User: The target is the molybdopterin synthase sulfur carrier subunit from Hoyosella rhizosphaerae, and the binder is a nanobody.
Target sequence: MRLVDDVTVTVRFFAAACRAAGAAEELVTVSEGTLLGELVDSLSVRSDELSRVLSRCQFLVDEEAVSNHDVVLRPGCTVDALPPFAGG
Starting nanobody, the first baseline: QVQLVESGGGLVQAGGSLRLSCAASGSVGLIIQSGWYRQAPGKQRELVATILLLGGTDYADSVKGRFTISRDNAKNTVYLQMNSLKPEDTAVYYCRHDIYKRHEVPPYWGQGTQVTVSS

A model of the two together, with the target as the first chain:
């Protein structure tokens, strides 16, 4: 077993988020202790379109809805970005 | 398998009220969002109201202040309270649930319920 400062998470982009990100799924490396909100902010820097879509998303972490973006991301977790339908 | 059944439609005078229900049955998993759509004869189906898993709601401009979407998670049921009804609200109303399943969020639709508002 290795000690590492980095954590790898899987990000899944649905519907309009997939179109804005250019991928349905992505492995993202973040520092240990990174919060969901910090991950979302870093993804939002990529483009104005992705920023707008992510601002409207609900997020699941390991298939559980999270309303508080101060959740610490665990190694190997999955983050799902789910935009509202019809407005995607 | 998930099945959606709408009820509560009918004929009502302008200014009246109706409450639509949409009950989901079967192996209902995690509902990410629910909504009501409507389709009048000769028109495209339009989104009327949305309720998200975390409770956020949104409405079409034409129904804001008159319609309220709500949900009862214990009954897997979503409601549309329609007040101050107008003839232009006449349509078939459809409920929709987007359900998280195996890293996908497929939509499920009801069969529709007719709402007719007479002047």
């Amino acid at each position: 077993m290795r000690l590492v400062d980095d954590v790898t998470v899987t990000v899944r982009f649905f519907a309009a988020a997939c179109r804005a990100a250019g991928a349905a799924e992505e492995l993202v490396t973040v520092s240990e202790g990174t919060l969901l909100g910090e991950l979302v902010d870093s993804l939002s820097v990529r483009s104005d379109e992705l920023s707008r879509v992510l601002s409207r998303c609900q997020f699941l972490v390991d298939e559980e809805a999270v309303s508080n973006h101060d959740v610490v991301l665990r190694p190997g977790c999955t983050v799902d970005a789910l935009p509202p339908f019809a407005g995607g | 398998q998930v099945q959606l059944v709408e009820s509560g439609g009918g004929l009502v005078q302008a200014g009246g009220s109706l409450r639509l229900s949409c009950a989901a049955s079967g192996s209902v998993g995690l509902i990410i969002q629910s909504g009501w759509y409507r389709q009048a004869p000769g028109k495209q189906r339009e989104l009327v109201a949305t309720i998200l898993l975390l409770g956020g709601t949104d409405y079409a401009d034409s129904v804001k202040g008159r319609f309220t979407i709500s949900r009862d998670n214990a009954k897997n049921t979503v409601y549309l309270q329609m007040n101050s009804l107008k003839p232009e609200d006449t349509a078939v109303y459809y409920c929709r649930h987007d359900i998280y399943k195996r890293h996908e969020v497929p939509p499920y639709w009801g069969q529709g319920t007719q709402v007719t508002v007479s002047s």
Structures and binding effects here are all computed, not measured, and may be wrong. Step 1 is L30H, in CDR1. How would its affinity for the target compare with the baseline's?

Expert: Lower, according to the predictions. Counting residues sequentially along each chain, the binder's L30 rests against the target's L60, a contact between two greasy side chains. H30 loses it and only grazes the target's E63. Histidine is more polar than leucine, which probably makes it a poorer partner for L60. The baseline stays as it was.

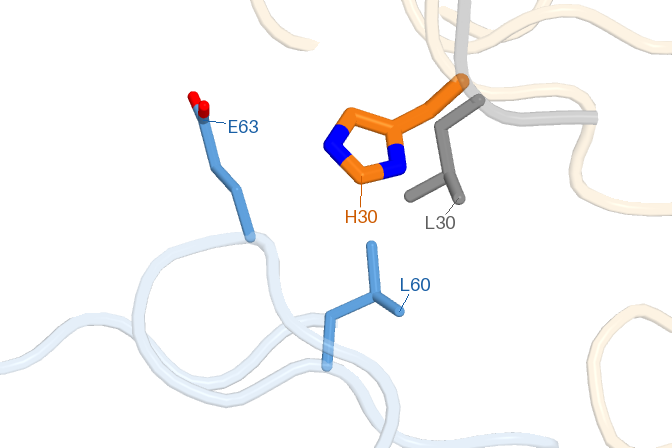
L30H in close-up, with the old side chain in gray, the new one in orange and the target's L60 and E63 in blue. Dashes in these pictures mark polar contacts in a single prediction; only those that persist from model to model count as bonds in the text.

User: Step 2 joins two CDR3 substitutions, R96M + H103Q. How does the pair affect the binder?

Expert: It probably outperforms the baseline, so both substitutions are carried forward. R96 lies against the target's F85, and M96 keeps that contact. H103 sits against the target's R12, while Q103 makes only slight contact there. Nearby, the binder's Y100 gains a hydrogen bond to R12 and a contact with L82, though I32 loses L60 and V105 loses F14. One likely factor is that uncharged, greasy methionine suits F85 better than arginine does, but the pair was never split, so the credit stays shared.

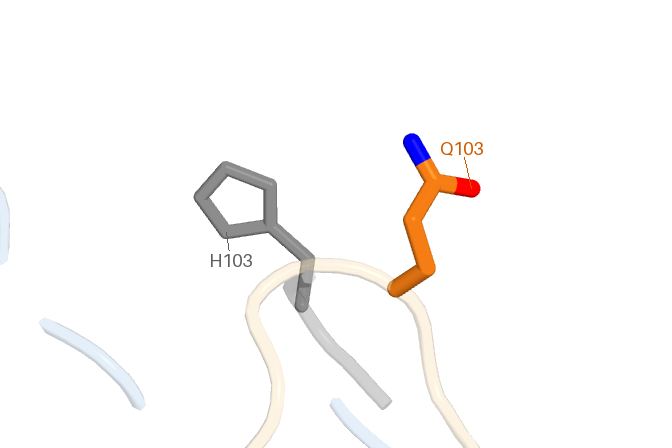
H103Q in close-up, with the old binder laid onto the new pose; no target residue is near enough to be drawn.

User: Step 3 is I32V + L53G, one substitution in CDR1 and one in CDR2. Would that be considered an affinity-maturing change?

Expert: No, it is expected to erode affinity severely. In the baseline, the backbones of I32 and L53 each hydrogen-bond to the target's Q58, while their side chains touch L82 and A65 respectively. The variant has no reliably modelled position on the target, so its new contacts can't be read. Glycine has no side chain to offer A65, which may contribute, but the two substitutions can't be separated. The baseline is unchanged.

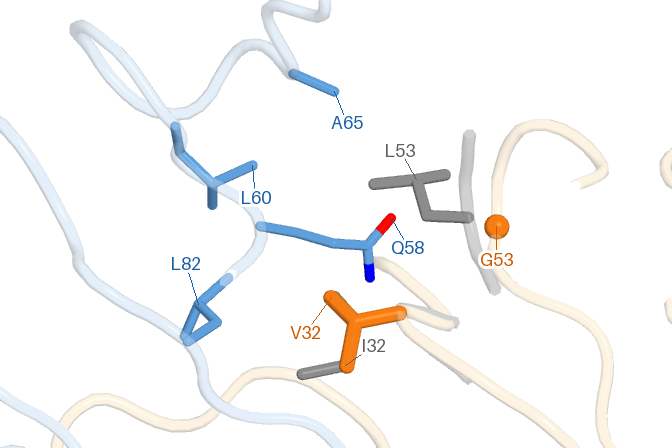
I32V + L53G in close-up, laid onto the earlier design's pose, with the target's Q58, L60, A65 and L82.

User: Step 4 is G29S + E104G, in CDR1 and CDR3. How would affinity compare?

Expert: It is predicted to be lower than the baseline's. Position 29 has no steady contact with the target before or after. E104 does: it lies against the target's F14 and A15, and its side chain hydrogen-bonds to the backbone of A15. G104 loses all of that, and the neighboring R102 loses its salt bridge with the target's E63. The missing side chain at 104 is the likelier cause, though G29S was not tested alone. Neither substitution is kept.

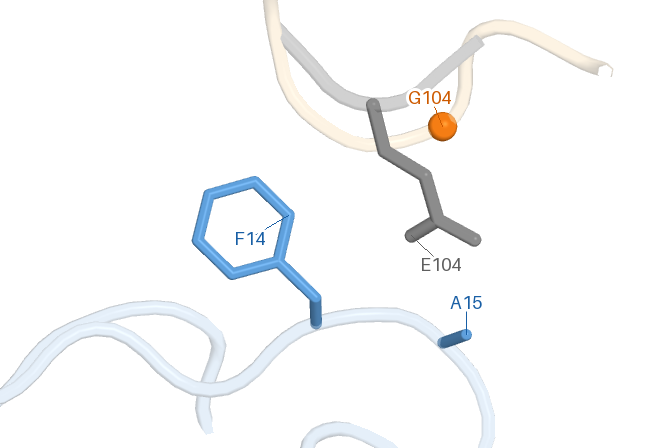
E104G in close-up, with the target's F14 and A15.

User: Step 5 is L52H + M96F, in CDR2 and CDR3. How does it affect the binder?

Expert: It probably underperforms the baseline by a wide margin. L52 sits against the target's Q58 and P84, and M96 against F85. With both replaced, the model no longer places the binder with confidence, so there are no new contacts to compare. Histidine's polarity may suit the spot by P84 poorly, but this pair alone can't say which substitution does the harm. The baseline stands.

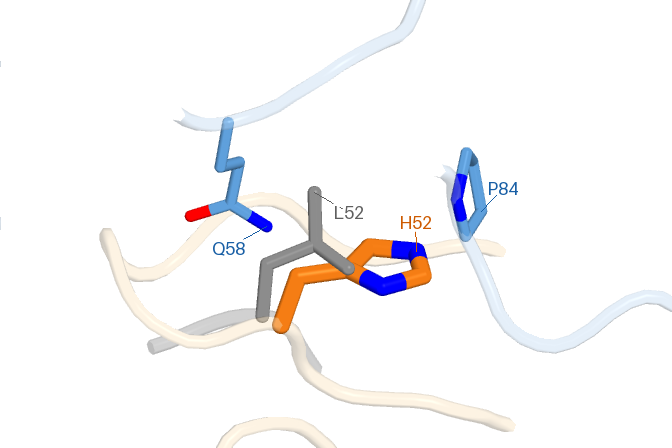
L52H in close-up, with the target's Q58 and P84.

User: Step 6 is L52R, on its own. Would it mature affinity?

Expert: No, a large loss of affinity is predicted. The same leucine, in contact with the target's Q58 and P84, gives way to a long, positively charged side chain, and again no trustworthy binding position emerges. Because this is a single substitution, the loss belongs to position 52. A likely reason is that arginine's charge is costly where leucine sat against P84. L52 stays.

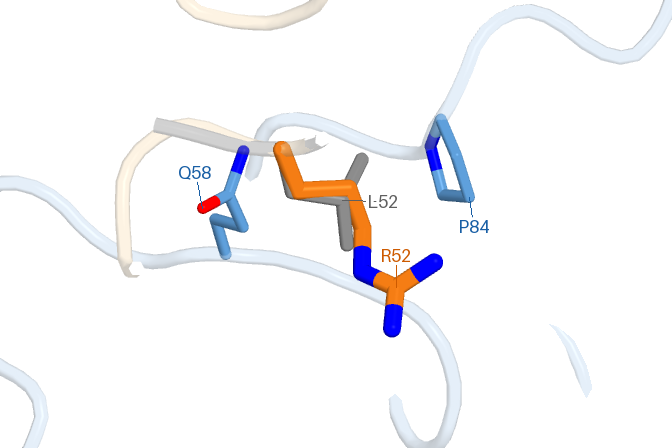
L52R in close-up, laid onto the earlier design's pose, with the target's Q58 and P84.

User: Step 7 is K101V, in CDR3. How would affinity compare?

Expert: Lower than the baseline's, by prediction. The residue itself explains little, since K101 and V101 both make only slight contact with the target's F14. The differences lie beside it: Y100 loses its hydrogen bond to the target's R12, and so does the backbone of R102. The substitution may therefore act indirectly, through its neighbors in the loop. K101 is retained.

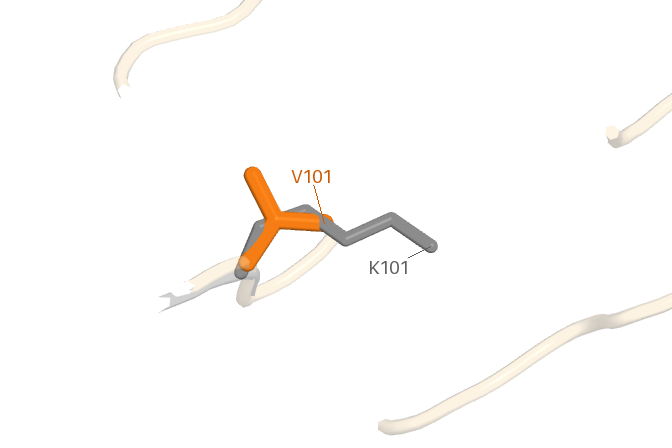
K101V in close-up; no target residue is near enough to be drawn.

User: Step 8 is D98I, also in CDR3. How does it affect the binder?

Expert: It probably outperforms the baseline, and I98 is carried forward. D98 hardly meets the target's F85, whereas I98 sits firmly against it. V105 also regains contact with F14. There is a cost, as Y100 loses its hydrogen bond to R12 and its contacts with F14 and L82. The likely gain is a greasy side chain facing an aromatic ring in place of a charged one.

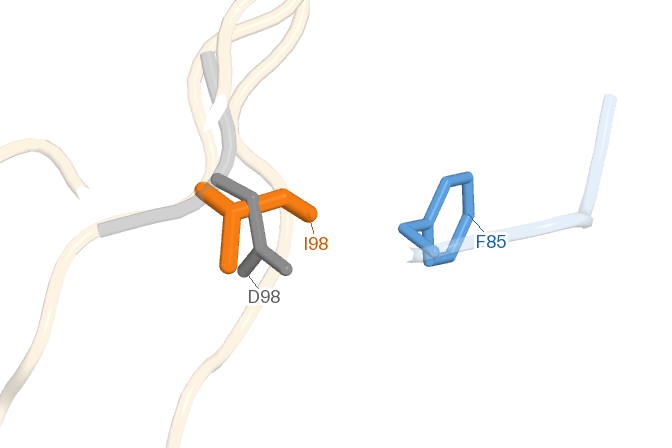
D98I in close-up, with the target's F85.

User: Step 9 is L53E, in CDR2. Would that be an affinity-maturing change?

Expert: No, it is predicted to erode affinity. The hydrogen bond from the backbone of residue 53 to the target's Q58 survives, as a backbone contact can when only the side chain changes. What disappears is the leucine side chain's contact with A65. Glutamate is charged and probably gains little beside that small, nonpolar alanine. L53 remains in the baseline.

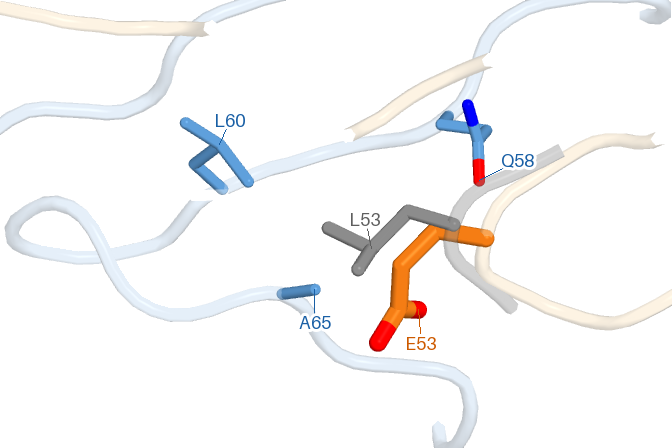
L53E in close-up, with the target's Q58, L60 and A65.

User: Step 10 is Q33E + I98D, in CDR1 and CDR3. How would affinity compare?

Expert: It is expected to be lower than the baseline's. E33 keeps every contact listed for Q33: it touches the target's P84 and F85, and its side chain hydrogen-bonds to the backbone of F85. I98D, by contrast, undoes step 8 and reduces a firm contact with F85 to a slight one. That reversal probably accounts for much of the loss, but Q33E has no test of its own. Both substitutions are dropped.

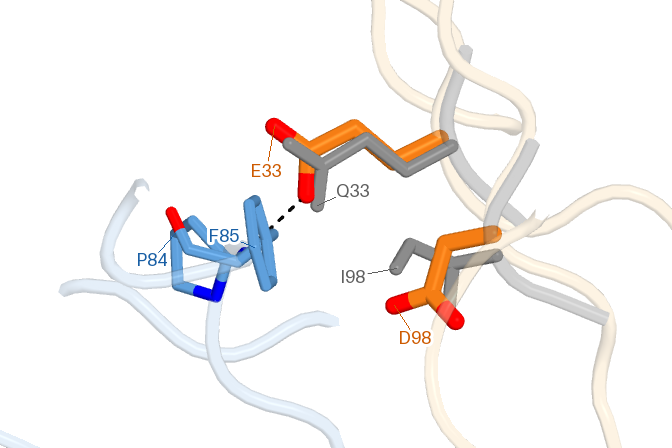
Q33E + I98D in close-up, with the target's P84 and F85.

User: Step 11 is L54F + R102E, in CDR2 and CDR3. How does the pair affect the binder?

Expert: It probably matches the baseline. F54 reaches more of the target than L54 does, touching A65 and V66 as well as S67, but the backbone hydrogen bond to Q58 is gone. At 102, the arginine's backbone hydrogen bond to the target's R12 is lost, and E102 has no steady contact. Gains and losses may simply offset each other. The baseline is not updated.

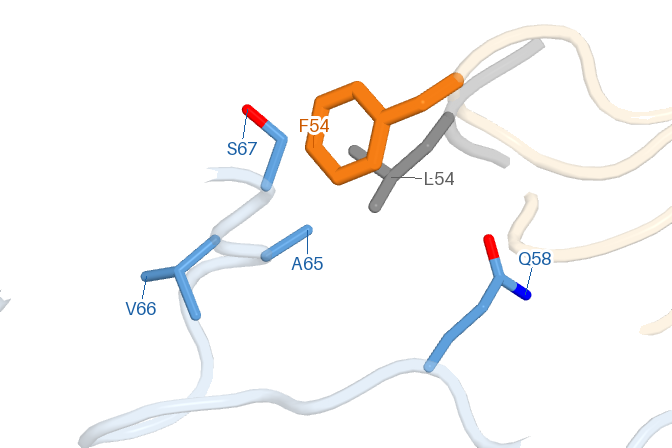
L54F in close-up, with the target's Q58, A65, V66 and S67.

User: Step 12 is L52P + L53E, neighbors in CDR2. Would that mature affinity?

Expert: No, affinity is predicted to fall far below the baseline's. P52 still touches the target's Q58, and E53 again keeps its backbone hydrogen bond to Q58 while losing A65. Step 9 showed a plain loss for L53E alone, and the drop here is larger, so L52P seems to add harm. The listed contacts don't show how; proline's rigidity is one possibility. Both leucines stay.

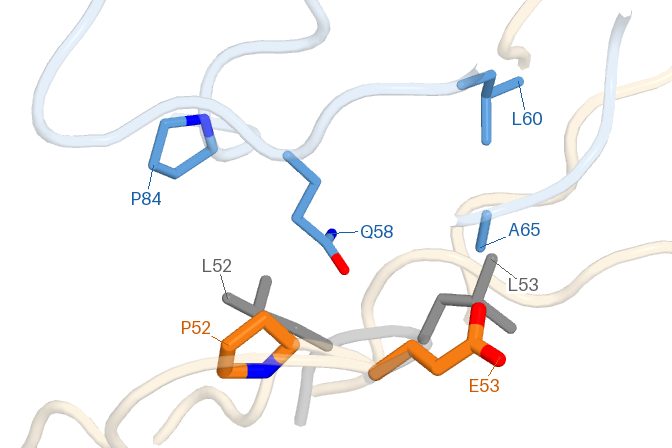
L52P + L53E in close-up, with the target's Q58, L60, A65 and P84.

User: Step 13 is L52T + E104S, in CDR2 and CDR3. How would affinity compare?

Expert: Lower than the baseline's, the predictions suggest. The contacts hardly explain it: T52 still sits against the target's Q58, and S104, like E104 in this baseline, only brushes F14. Threonine is smaller and more polar than leucine, which may weaken the contact without removing it. The two effects can't be separated, and neither substitution is kept.

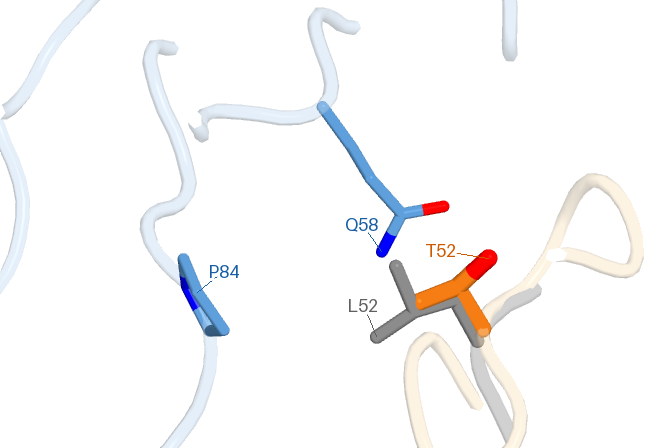
L52T in close-up, with the target's Q58 and P84.

User: Step 14 is L52S + L53V, again in CDR2. How does it affect the binder?

Expert: It probably underperforms the baseline. S52 barely reaches the target's Q58, which L52 covers properly. V53 keeps the contact with A65 but loses the backbone hydrogen bond to Q58. Around them, Q33 gives up its contacts with P84 and F85, while L54 gains A65 and V66 but loses its own backbone hydrogen bond to Q58. Serine's small, polar side chain probably fills the place of leucine poorly, though V53 may share the blame. The baseline holds.

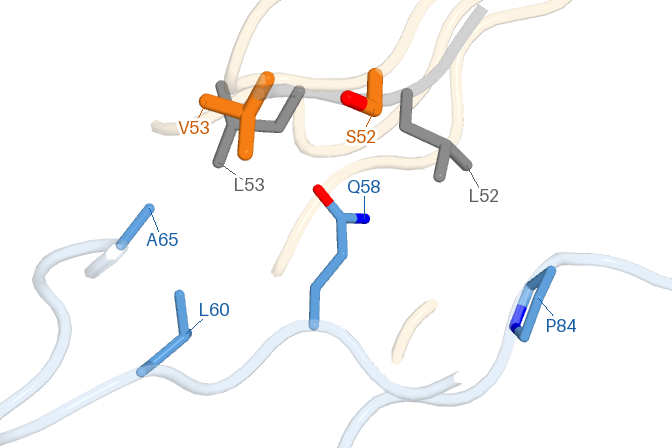
L52S + L53V in close-up, with the target's Q58, L60, A65 and P84.

User: Step 15 is I32V + L52D, in CDR1 and CDR2. Would it be considered affinity-maturing?

Expert: No, a severe loss of affinity is predicted. On paper the contacts look similar: V32 keeps the backbone hydrogen bond to the target's Q58 and the contact with L82, and D52 still touches Q58. Only Q33's contact with P84 is lost, and Y100 even gains a hydrogen bond to R12. The contacts therefore don't account for the size of the drop. A charge in place of leucine at 52 is a plausible cause, but the pair is not resolved. Neither substitution goes forward.

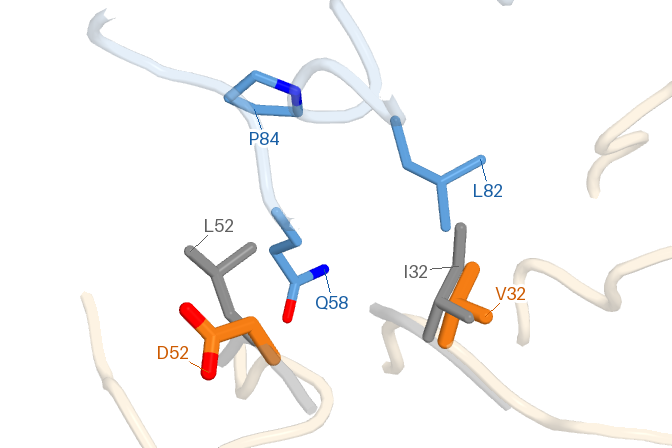
I32V + L52D in close-up, with the target's Q58, L82 and P84.

User: Step 16 is Y100K, in CDR3. How would affinity compare?

Expert: Comparable to the baseline's, by prediction. Y100 touches the target's L60, E63 and D80 and hydrogen-bonds to D80. K100 takes another route, with salt bridges to E63 and D80 and contacts with F14, L60 and L82. Its positive charge also lies close to the target's R12, which should repel it. That repulsion may cancel what the salt bridges add. Y100 stays in the baseline.

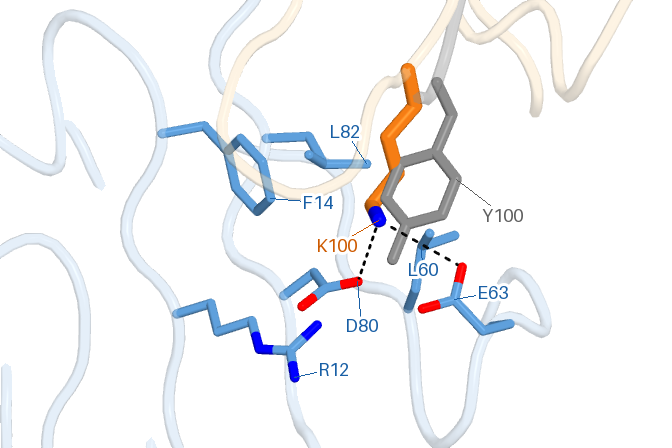
Y100K in close-up, with the target's R12, F14, L60, E63, D80 and L82.

User: Step 17 is L52I + I98V, in CDR2 and CDR3. How does it affect the binder?

Expert: It probably matches the baseline. I52 still sits against the target's Q58, and V98 against F85. L54 trades its backbone hydrogen bond to Q58 for a contact with A65. Both substitutions swap one greasy side chain for another, which probably explains why so little changes. The baseline keeps L52 and I98.

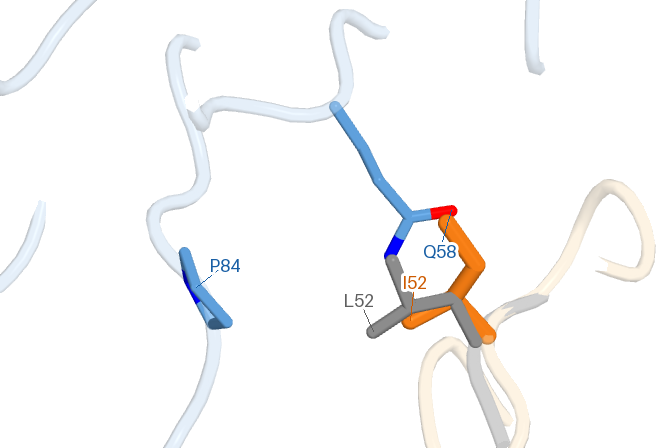
L52I in close-up, with the target's Q58 and P84.

User: Step 18 is R102E + V105L, both in CDR3. Would that mature affinity?

Expert: Yes, it is predicted to mature affinity, and both substitutions are carried forward. V105 touches only the target's F14, while the longer L105 also reaches A15 and L82. E102 merely brushes F14, and the backbone hydrogen bond from R102 to R12 is lost. Y100, however, gains a hydrogen bond to R12 and a contact with F14. The larger greasy surface at 105 is a likely contributor, but V105L was not tried without R102E.

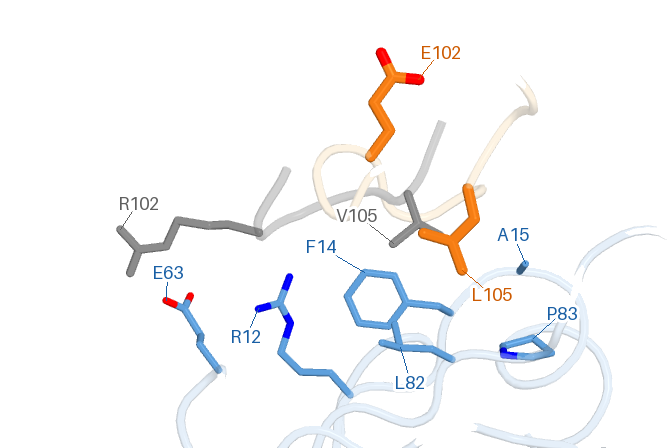
R102E + V105L in close-up, with the target's R12, F14, A15, E63, L82 and P83.

User: Step 19 is Q33M + I98F, in CDR1 and CDR3. How would affinity compare?

Expert: Far lower than the baseline's, according to the predictions. Q33 touches the target's P84 and F85, and its side chain hydrogen-bonds to the backbone of F85. M33 keeps only the contact with F85. F98 still meets F85, but M96 no longer does, and Y100 loses its hydrogen bond to R12. Methionine's side chain can't replace glutamine's hydrogen bond, a probable part of the loss, while F98's share is unknown. The baseline is unchanged.

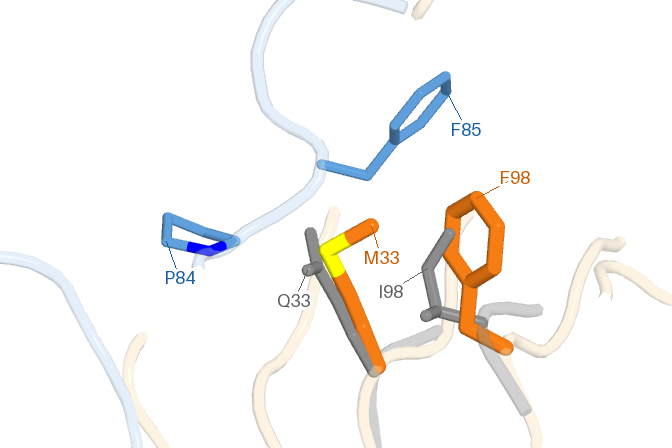
Q33M + I98F in close-up, with the target's P84 and F85.

User: Which design ends up best, and what does its interface look like?

Expert: The best is the baseline set at step 18, which carries R96M, H103Q, D98I, R102E and V105L. It is predicted to bind far better than the starting nanobody, and its interface is modelled with confidence. M96 and I98 lie against the target's F85, L105 covers F14, A15 and L82, and Y100 hydrogen-bonds to R12 and D80. The side chain of Q103 hydrogen-bonds to the backbone of F13, and E104 forms a salt bridge with R19.
Final sequence: QVQLVESGGGLVQAGGSLRLSCAASGSVGLIIQSGWYRQAPGKQRELVATILLLGGTDYADSVKGRFTISRDNAKNTVYLQMNSLKPEDTAVYYCMHIIYKEQELPPYWGQGTQVTVSS

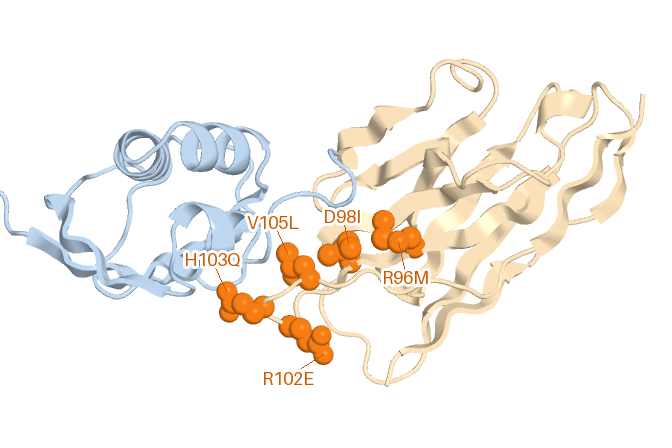
The whole final complex, with the target in pale blue, the binder in pale orange and the side chains that differ from the start as orange spheres.

User: What, then, does this target want from a binder?

Expert: The predictions favor greasy side chains over its nonpolar patches, with polar groups kept for a few specific places. In CDR2, position 52 wants leucine, or perhaps isoleucine. Arginine alone was very costly there, and every pair that put a polar or charged residue or proline at 52 also lost ground. Position 53 wants leucine beside the target's A65; glutamate alone was worse. Position 54 looks more tolerant. In CDR1, L30 is favored over histidine against L60, and Q33 is worth keeping for its hydrogen bond to the backbone of F85. I32 is best left alone, since valine appeared only in pairs that fared badly.

In CDR3, the target's F85 favors isoleucine over aspartate at 98, with valine apparently acceptable and phenylalanine doubtful. Methionine at 96 and leucine at 105 fit the same greasy pattern, though each arrived with a partner. Position 100 can be tyrosine or lysine, both of which engage the target's acidic E63 and D80. K101 is better kept than changed to valine, for reasons the contacts only hint at. E104 also seems worth keeping, as both pairs that replaced it fared worse. Above all, avoid placing charge at 52, 53 or 98, and avoid trimming the CDR2 leucines down to small side chains.